The binder covers a patch of a GntR-family transcriptional regulator from Eubacteriales where a helix, the loop after it and part of a second helix lie side by side, mixing hydrophobic and charged side chains. Nothing here has been assayed: every structure and every effect on binding is a model's prediction.

The target: MIQINYRDSRPIYEQIKDGIRKLIVQGIMESNEKLPSVRELATSLTINPNTIQRAYRELEAEGYVYTVKGKGCFVAGIPEENSARKSELLKQVADISEELKFMGTKKEDIFAVIDKVWNSK

The starting antibody Fv: VH: EVKLVESGGDLVKPGGSLKLSCAASGFTFGDYRMSWVRQTPDKRLEWVATIRSRGGQTYYPDSVKGRFTISRDNAKNTLYLQMSSLKSEDTAMYYCAREVYGILTIDTYWGQGTTVTVSS VL: DIELTQSPSSLTVTAGEKVTMSCKSSQSLSFEVLGLSALTWYQQKPGQPPKLLIYWATKRASGVPDRFTGSGSGRDFTLTISSVQAEDLAVYYCQNFLGEPKTFGAGTKLELK

Predicted starting complex, target first:
Amino acid sequence: MIQINYRDSRPIYEQIKDGIRKLIVQGIMESNEKLPSVRELATSLTINPNTIQRAYRELEAEGYVYTVKGKGCFVAGIPEENSARKSELLKQVADISEELKFMGTKKEDIFAVIDKVWNSK
Amino acid sequence: EVKLVESGGDLVKPGGSLKLSCAASGFTFGDYRMSWVRQTPDKRLEWVATIRSRGGQTYYPDSVKGRFTISRDNAKNTLYLQMSSLKSEDTAMYYCAREVYGILTIDTYWGQGTTVTVSS
Amino acid sequence: DIELTQSPSSLTVTAGEKVTMSCKSSQSLSFEVLGLSALTWYQQKPGQPPKLLIYWATKRASGVPDRFTGSGSGRDFTLTISSVQAEDLAVYYCQNFLGEPKTFGAGTKLELK
């Protein structure tokens, strides 16, 4: 049976987020293991999908999970275990750069953007 | 189909060392968490080691910590258990297991095991 | 460590009868808001490795017949076989996977007359 604690004054999405965080922190779900889709988990818990989506977005913002476009949401790990996330991010950089190149953007302008990020404090 | 084949079990003296192997096929080995679980002669089951799919993170119970080392070679689809300072209590059938712990679905698959006997 | 106490240690029954067996945990295994308990049941037939039977205390693994039902939450768990068949002769183990180390119960051996 799915049990939401209605006596808990926190919003439901925060309760879900905390439950998932506990599974991750206690090592039950380990790095790079896939979370259910928003739809699958919402159906299982009988909860509005938007509630699950918010919980997933906030877990990602806190660094507990990451998203791979077209593949789903995954448990975040230590830096050397985040190779799938790094690979996806590098592919996005390549795709964006190719579009900028087609638009006539000079390589030096792209490098300037990257340099700004690296030299930023 | 998924297949896990353990090897390297042998008769060894107390204080000795042994390295077990588990050859995996039928799935993408590098995507999965792997464990060693042993079954002693009295049929009790005891988890002995876990290694994350892509990382060097390893986990052991106190009974084997410092004596056993789990490792993997994802290029060779092989899981290893290096055992040292072996004791009579380490006598068991050692199983290799593939583990998935999801919120909605859990799956585990176990090999046939390899026997380690620690005896004078 | 979380201790799991299984009872009875063995059962002898007639084919077609209902069987229940217990697994009690020294600590709660609950993730209450998710409706989950961190307990699995394994079936081990003679000469074979353990096979996953029930996960999250109540959910049947793929290919497990409907006659197997896991129930309970928190600390108290039950495996029920509604109509025992000859192929169900095995030792049944519960396992906690909440904390480290993951621990197993001592098993319940099921035999047919």

Residues are numbered sequentially along each chain. The starting design is the first running best.

## Variant 1: edits in three loops

The way I read the prediction, heavy-chain G56F/I103L with light-chain F31Y/L34N is a loss for binding, so the starting design stays. There, heavy-chain Ile103 nestles among target Ile20, Leu23, Met29 and Pro36, and light-chain Phe31 and Leu34 also meet Leu23. Polar asparagine may suit this greasy surface poorly, but the variant cannot be placed reliably and no substitution can be singled out.

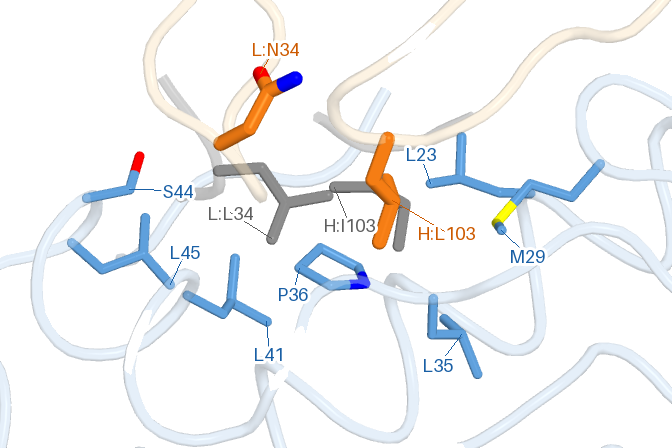
Heavy-chain I103L and light-chain L34N near target Leu23, Met29 and Pro36, with old side chains gray, new ones orange and target residues blue. These views use one predicted model apiece and draw its polar contacts as dashes; the text goes by what most predictions agree on, which may be fewer bonds.

## Variant 2: two aromatic positions

Heavy-chain S53M/R54N/Y101H with light-chain F31L leaves the binder's predicted hold looser than the running best's, and is dropped. Heavy-chain Tyr101 and light-chain Phe31 both lean on target Ile28, while heavy-chain Ser53 and Arg54 only graze the target. Smaller side chains might uncover Ile28, though there is no trustworthy pose to confirm it.

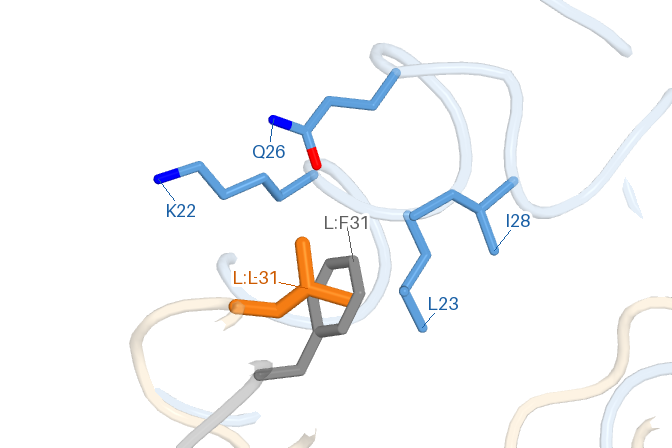
Light-chain F31L beside target Lys22, Leu23 and Ile28.

## Variant 3: proline in CDR-L3

Predicted binding with heavy-chain G56N and light-chain F97P worsens, and neither is kept. Gly56 has no stable contact, whereas Phe97 rests against target Ile28. Proline removes that aromatic ring and restricts the backbone, a plausible cause, although the new geometry is uncertain.

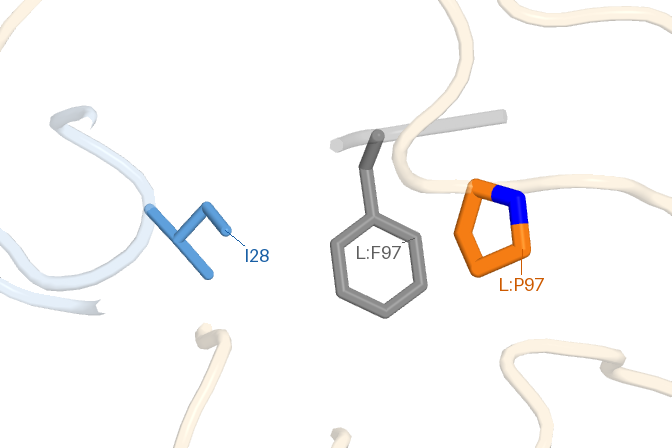
Light-chain F97P next to target Ile28.

## Variant 4: moving a branch

Engineered into the running best, heavy-chain L104I is predicted to loosen binding, so leucine stays. Leu104 lies against target Pro36 and Glu40; with isoleucine, the model finds no dependable pose. The two are the same size but branch at different carbons, which suggests that shape matters here.

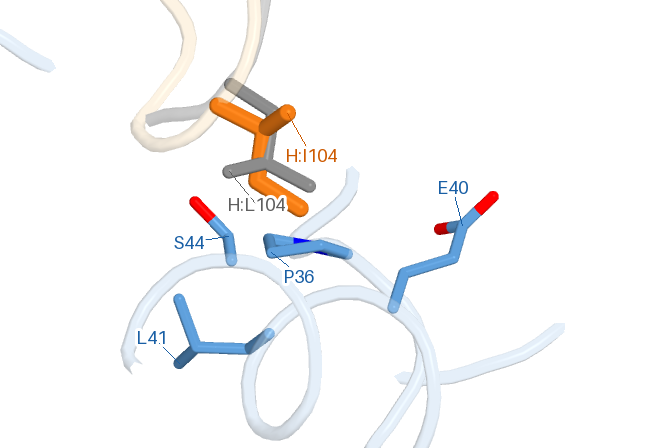
Heavy-chain L104I by target Pro36 and Glu40.

## Variant 5: a ring in CDR-H3

Modelled binding under heavy-chain I103F is impaired, and isoleucine is retained. The hydrophobic spot it occupies between target Ile20, Leu23, Met29 and Pro36 may not accommodate a larger, flat ring. That is an inference, since the new contacts are unresolved.

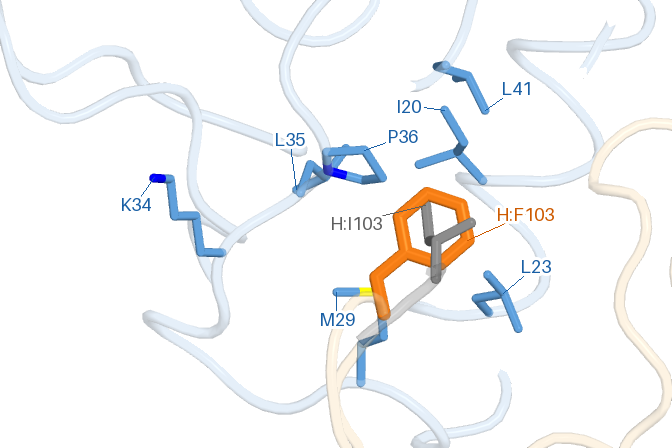
Heavy-chain I103F among target Ile20, Leu23, Met29 and Pro36.

## Variant 6: arginine and proline

Heavy-chain G55N/I103R/L104P with light-chain F97L seems to diminish predicted affinity, and is discarded. Arginine brings charge to the hydrophobic site of Ile103, proline replaces the leucine against target Pro36, and the Phe97 ring beside target Ile28 goes. Any of these could hurt, and no reliable pose separates them.

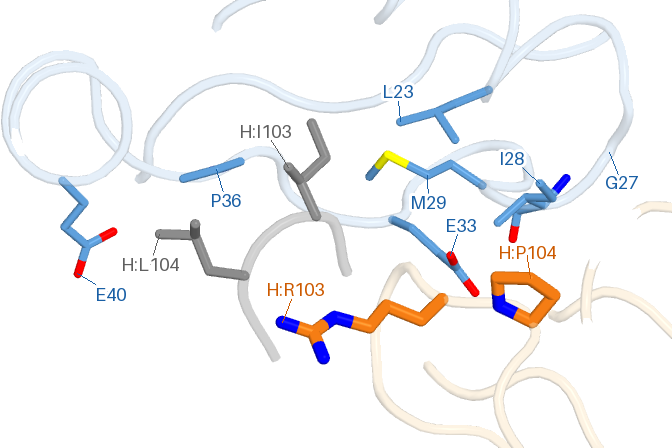
Heavy-chain I103R/L104P, laid onto the earlier design's pose, near target Leu23, Met29 and Pro36.

## Variant 7: tyrosine and lysines

As I see it, heavy-chain Y59N/I103Y/L104K with light-chain L98K is a predicted loss, leaving the starting design in place. Tyr59 and Leu98 have little or no target contact, so suspicion falls on Ile103 and Leu104. Lysine could in principle pair with target Glu40, but the model settles on no clear arrangement.

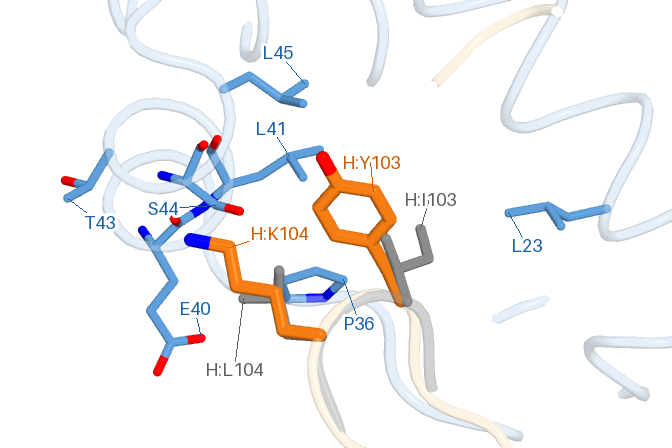
Heavy-chain I103Y/L104K, overlaid on the earlier design's pose, near target Leu23, Pro36 and Glu40.

## Variant 8: CDR-H2 and CDR-L1

Heavy-chain R52W/Q57G with light-chain F31I/S37N leaves the computed hold about as it was, and is not adopted. Trp52 keeps contact with target Glu30 and adds Ser31, but lacks arginine's salt bridge to Glu81, while Gly57 lets go of target Ile78. Light-chain Ile31 keeps target Leu23 and trades Lys22 and Ile28 for Gly19. Gains and losses may cancel.

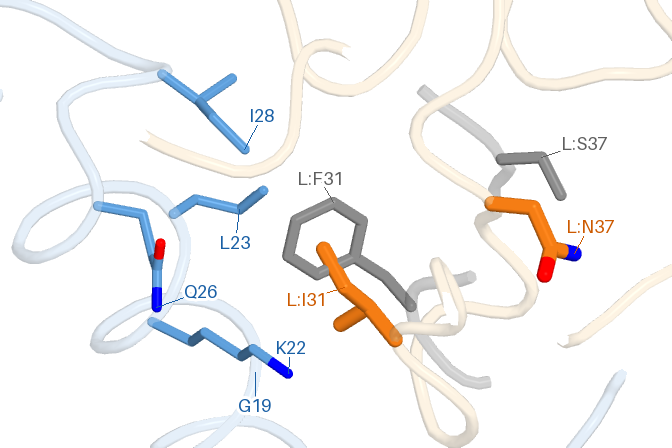
Light-chain F31I/S37N with target Gly19, Lys22, Leu23 and Ile28.

## Variant 9: glycine in CDR-L1

Predicted binding with light-chain V33G improves, making this the running best. Val33 sits against target Gln15, whereas glycine only brushes Gln15 and Ile4. Its neighbours gain contacts: light-chain Leu34 reaches target Ile16, and light-chain Leu36 reaches target Ile2. A smaller, more flexible residue probably lets the loop settle its leucines onto hydrophobic surface.

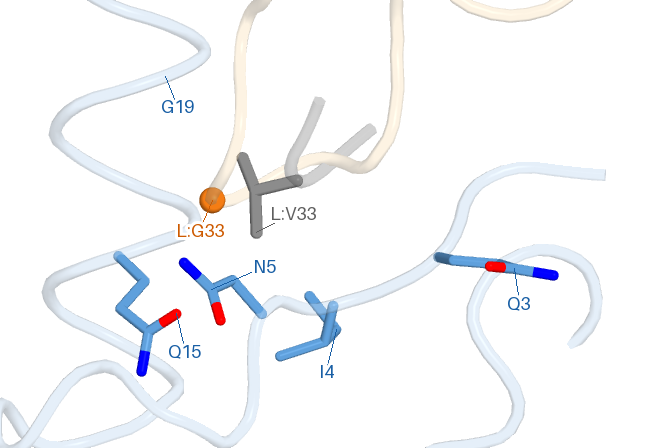
Light-chain V33G near target Ile4 and Gln15.

## Variant 10: two charged positions

Built into the running best, heavy-chain R52Y with light-chain E100K tightens modelled binding, and both carry forward. Tyr52 preserves arginine's hydrogen bond to the target Gly27 backbone and its contact with Glu30, though not the salt bridge Arg52 by now makes to Glu30. Where Glu100 has no stable contact, Lys100 hydrogen-bonds to the target Gln26 backbone and lies against Lys121. That could explain the gain, but neither substitution is tested alone.

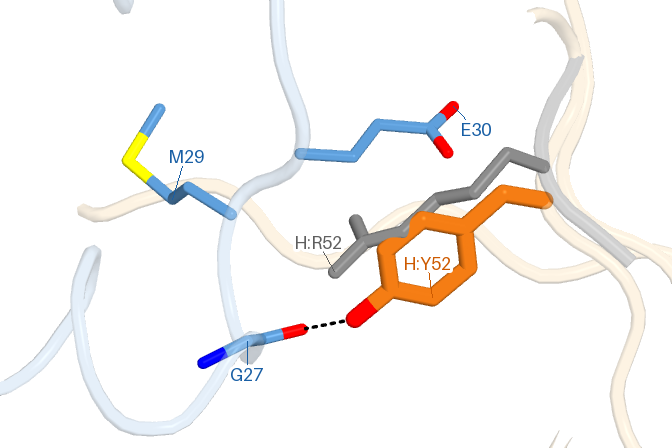
Heavy-chain R52Y beside target Gly27, Met29 and Glu30.

## Variant 11: serine to asparagine

Binding under light-chain S37N is preserved in the prediction, and the running best keeps its serine. Neither residue makes lasting contact with the target, which fits the neutral result.

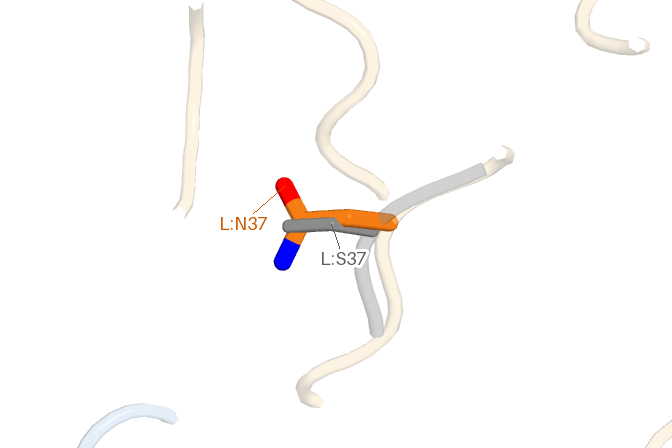
Light-chain S37N, with no target residue close enough to draw.

## Variant 12: edits in four loops

Heavy-chain G30S/S53A with light-chain F31I/P101K seems to enhance computed affinity, and all four are kept. Light-chain Ile31 gives up target Ile28 for Gly19 while retaining Lys22 and Leu23. Heavy-chain Ala53 loses serine's side-chain hydrogen bond to target Glu30 but keeps the backbone one, and neighbouring Arg54 gains a backbone hydrogen bond and a salt bridge to that glutamate. The other two positions stay off the target, and the credit cannot be divided.

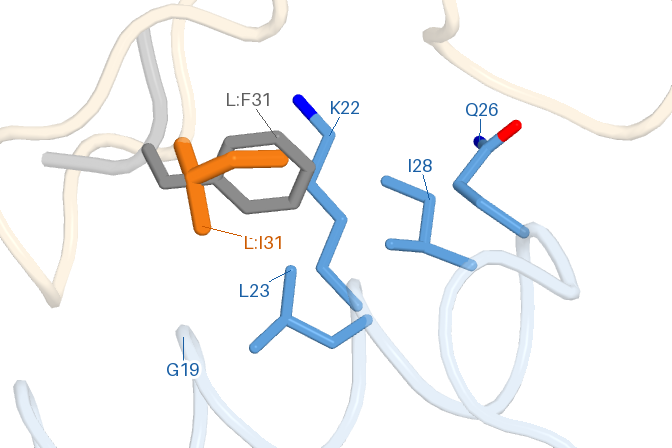
Light-chain F31I with target Gly19, Lys22, Leu23 and Ile28.

## Variant 13: CDR-H1 and CDR-H3

To my eye, heavy-chain D31S/V100K/T105K/T108I is a predicted gain, and it becomes the running best. None of the old residues holds the target, and of the new ones only Lys100 skims it, at Glu33. Elsewhere, heavy-chain Arg33 gains a hydrogen bond to the target Gly27 backbone and heavy-chain Tyr101 regains target Ile28, while heavy-chain Arg33 and Arg54 lose salt bridges to target Glu33 and Glu30. These mixed contacts don't explain the result, though added positive charge might suit the acidic surroundings.

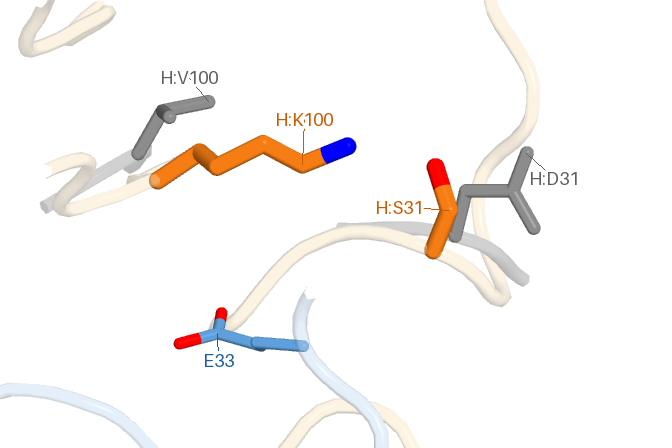
Heavy-chain D31S/V100K with target Glu33.

## Variant 14: around two leucines

Heavy-chain L104V with light-chain S30R/L34I/G99S leaves the predicted hold far looser, and is rejected. The shorter Val104 reaches target Pro36 but no longer Glu40. Ile34 loses target Ile16 and Ile20, although it gains a backbone hydrogen bond with Gln3. Target Lys22 loses both its hydrogen bond to the light-chain Ser30 backbone and its salt bridge to light-chain Glu32. Several losses probably add up.

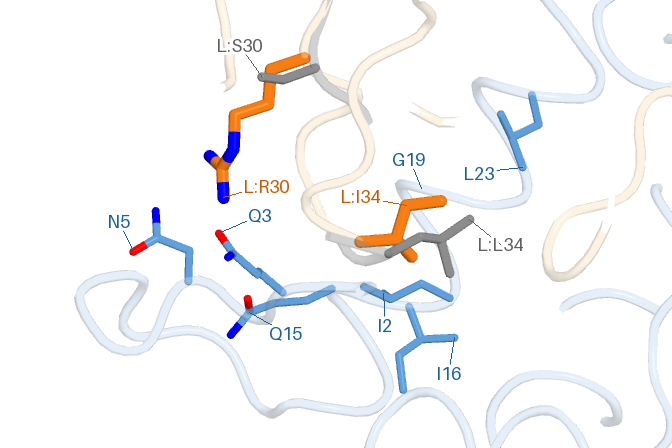
Light-chain S30R/L34I near target Gln3, Ile16, Gly19 and Leu23.

## Variant 15: smaller light-chain residues

Modelled binding with light-chain L34G/F97L worsens sharply, so the running best stands. Leu34 spans target Ile16, Gly19, Ile20 and Leu23, and glycine holds none of them. Leu97 only grazes target Ile28, and the salt bridge from light-chain Glu32 to target Lys22 disappears. Lost hydrophobic contact is the likely cause, with each substitution's share unknown.

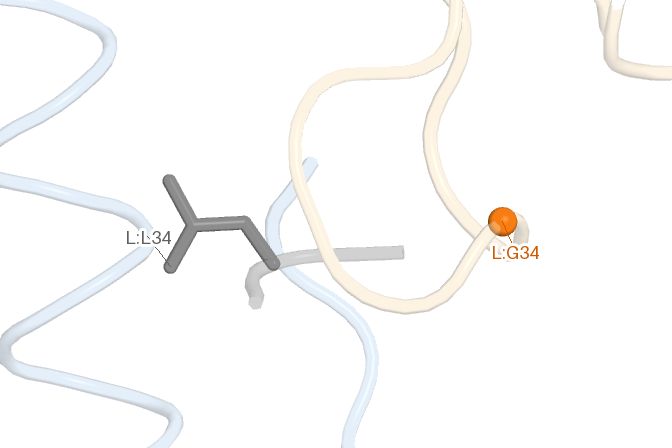
Light-chain L34G, with the old binder laid onto the new pose and no target residue near enough to draw.

## Variant 16: threonine in CDR-L3

Light-chain G99T seems to leave predicted affinity intact, and is not taken up. Gly99 lightly touches target Gln26 and Ile28, and threonine just brushes Gln26, suggesting an edge position with room to spare.

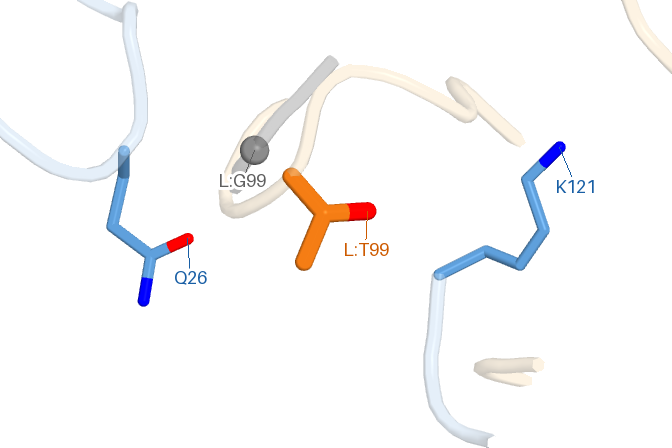
Light-chain G99T near target Gln26 and Lys121.

## What this target wants

The best design is variant 13, predicted to bind far better than the start. It carries heavy-chain G30S/D31S/R52Y/S53A/V100K/T105K/T108I and light-chain F31I/V33G/E100K/P101K.

Its sequence: VH: EVKLVESGGDLVKPGGSLKLSCAASGFTFSSYRMSWVRQTPDKRLEWVATIYARGGQTYYPDSVKGRFTISRDNAKNTLYLQMSSLKSEDTAMYYCAREKYGILKIDIYWGQGTTVTVSS VL: DIELTQSPSSLTVTAGEKVTMSCKSSQSLSIEGLGLSALTWYQQKPGQPPKLLIYWATKRASGVPDRFTGSGSGRDFTLTISSVQAEDLAVYYCQNFLGKKKTFGAGTKLELK

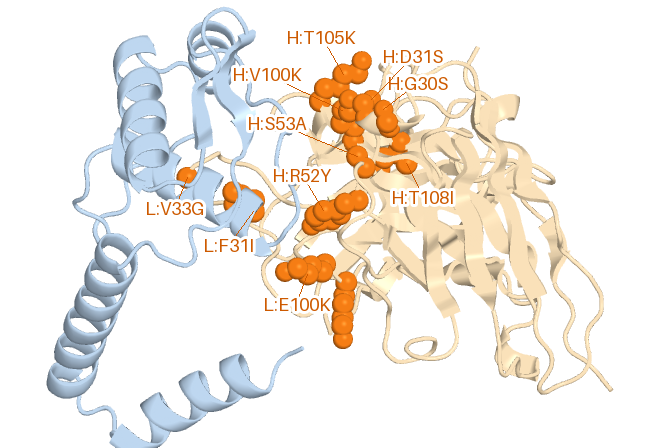
The final complex, with the target pale blue, the binder pale orange and side chains that differ from the start as orange spheres.

The predictions favor a hydrophobic centre built from aliphatic side chains: light-chain Ile31 and Leu34 along the target helix from Ile16 to Leu23, and heavy-chain Ile103 and Leu104 around target Pro36. Glycine at light-chain position 33 appears to help its loop settle, and the aromatic heavy-chain Tyr101 and light-chain Phe97 cover target Ile28.

Around that centre, they favor polar partners. Heavy-chain Arg33, Tyr52 and the Ala53 backbone engage the target loop from Gly27 to Glu30, while light-chain Glu32 and the Ser30 backbone hold target Lys22.

They argue against phenylalanine at heavy-chain position 103 and isoleucine at 104. Less directly, since the evidence comes from combined substitutions, they also argue against putting charge at those two positions or replacing light-chain Leu34 or Phe97.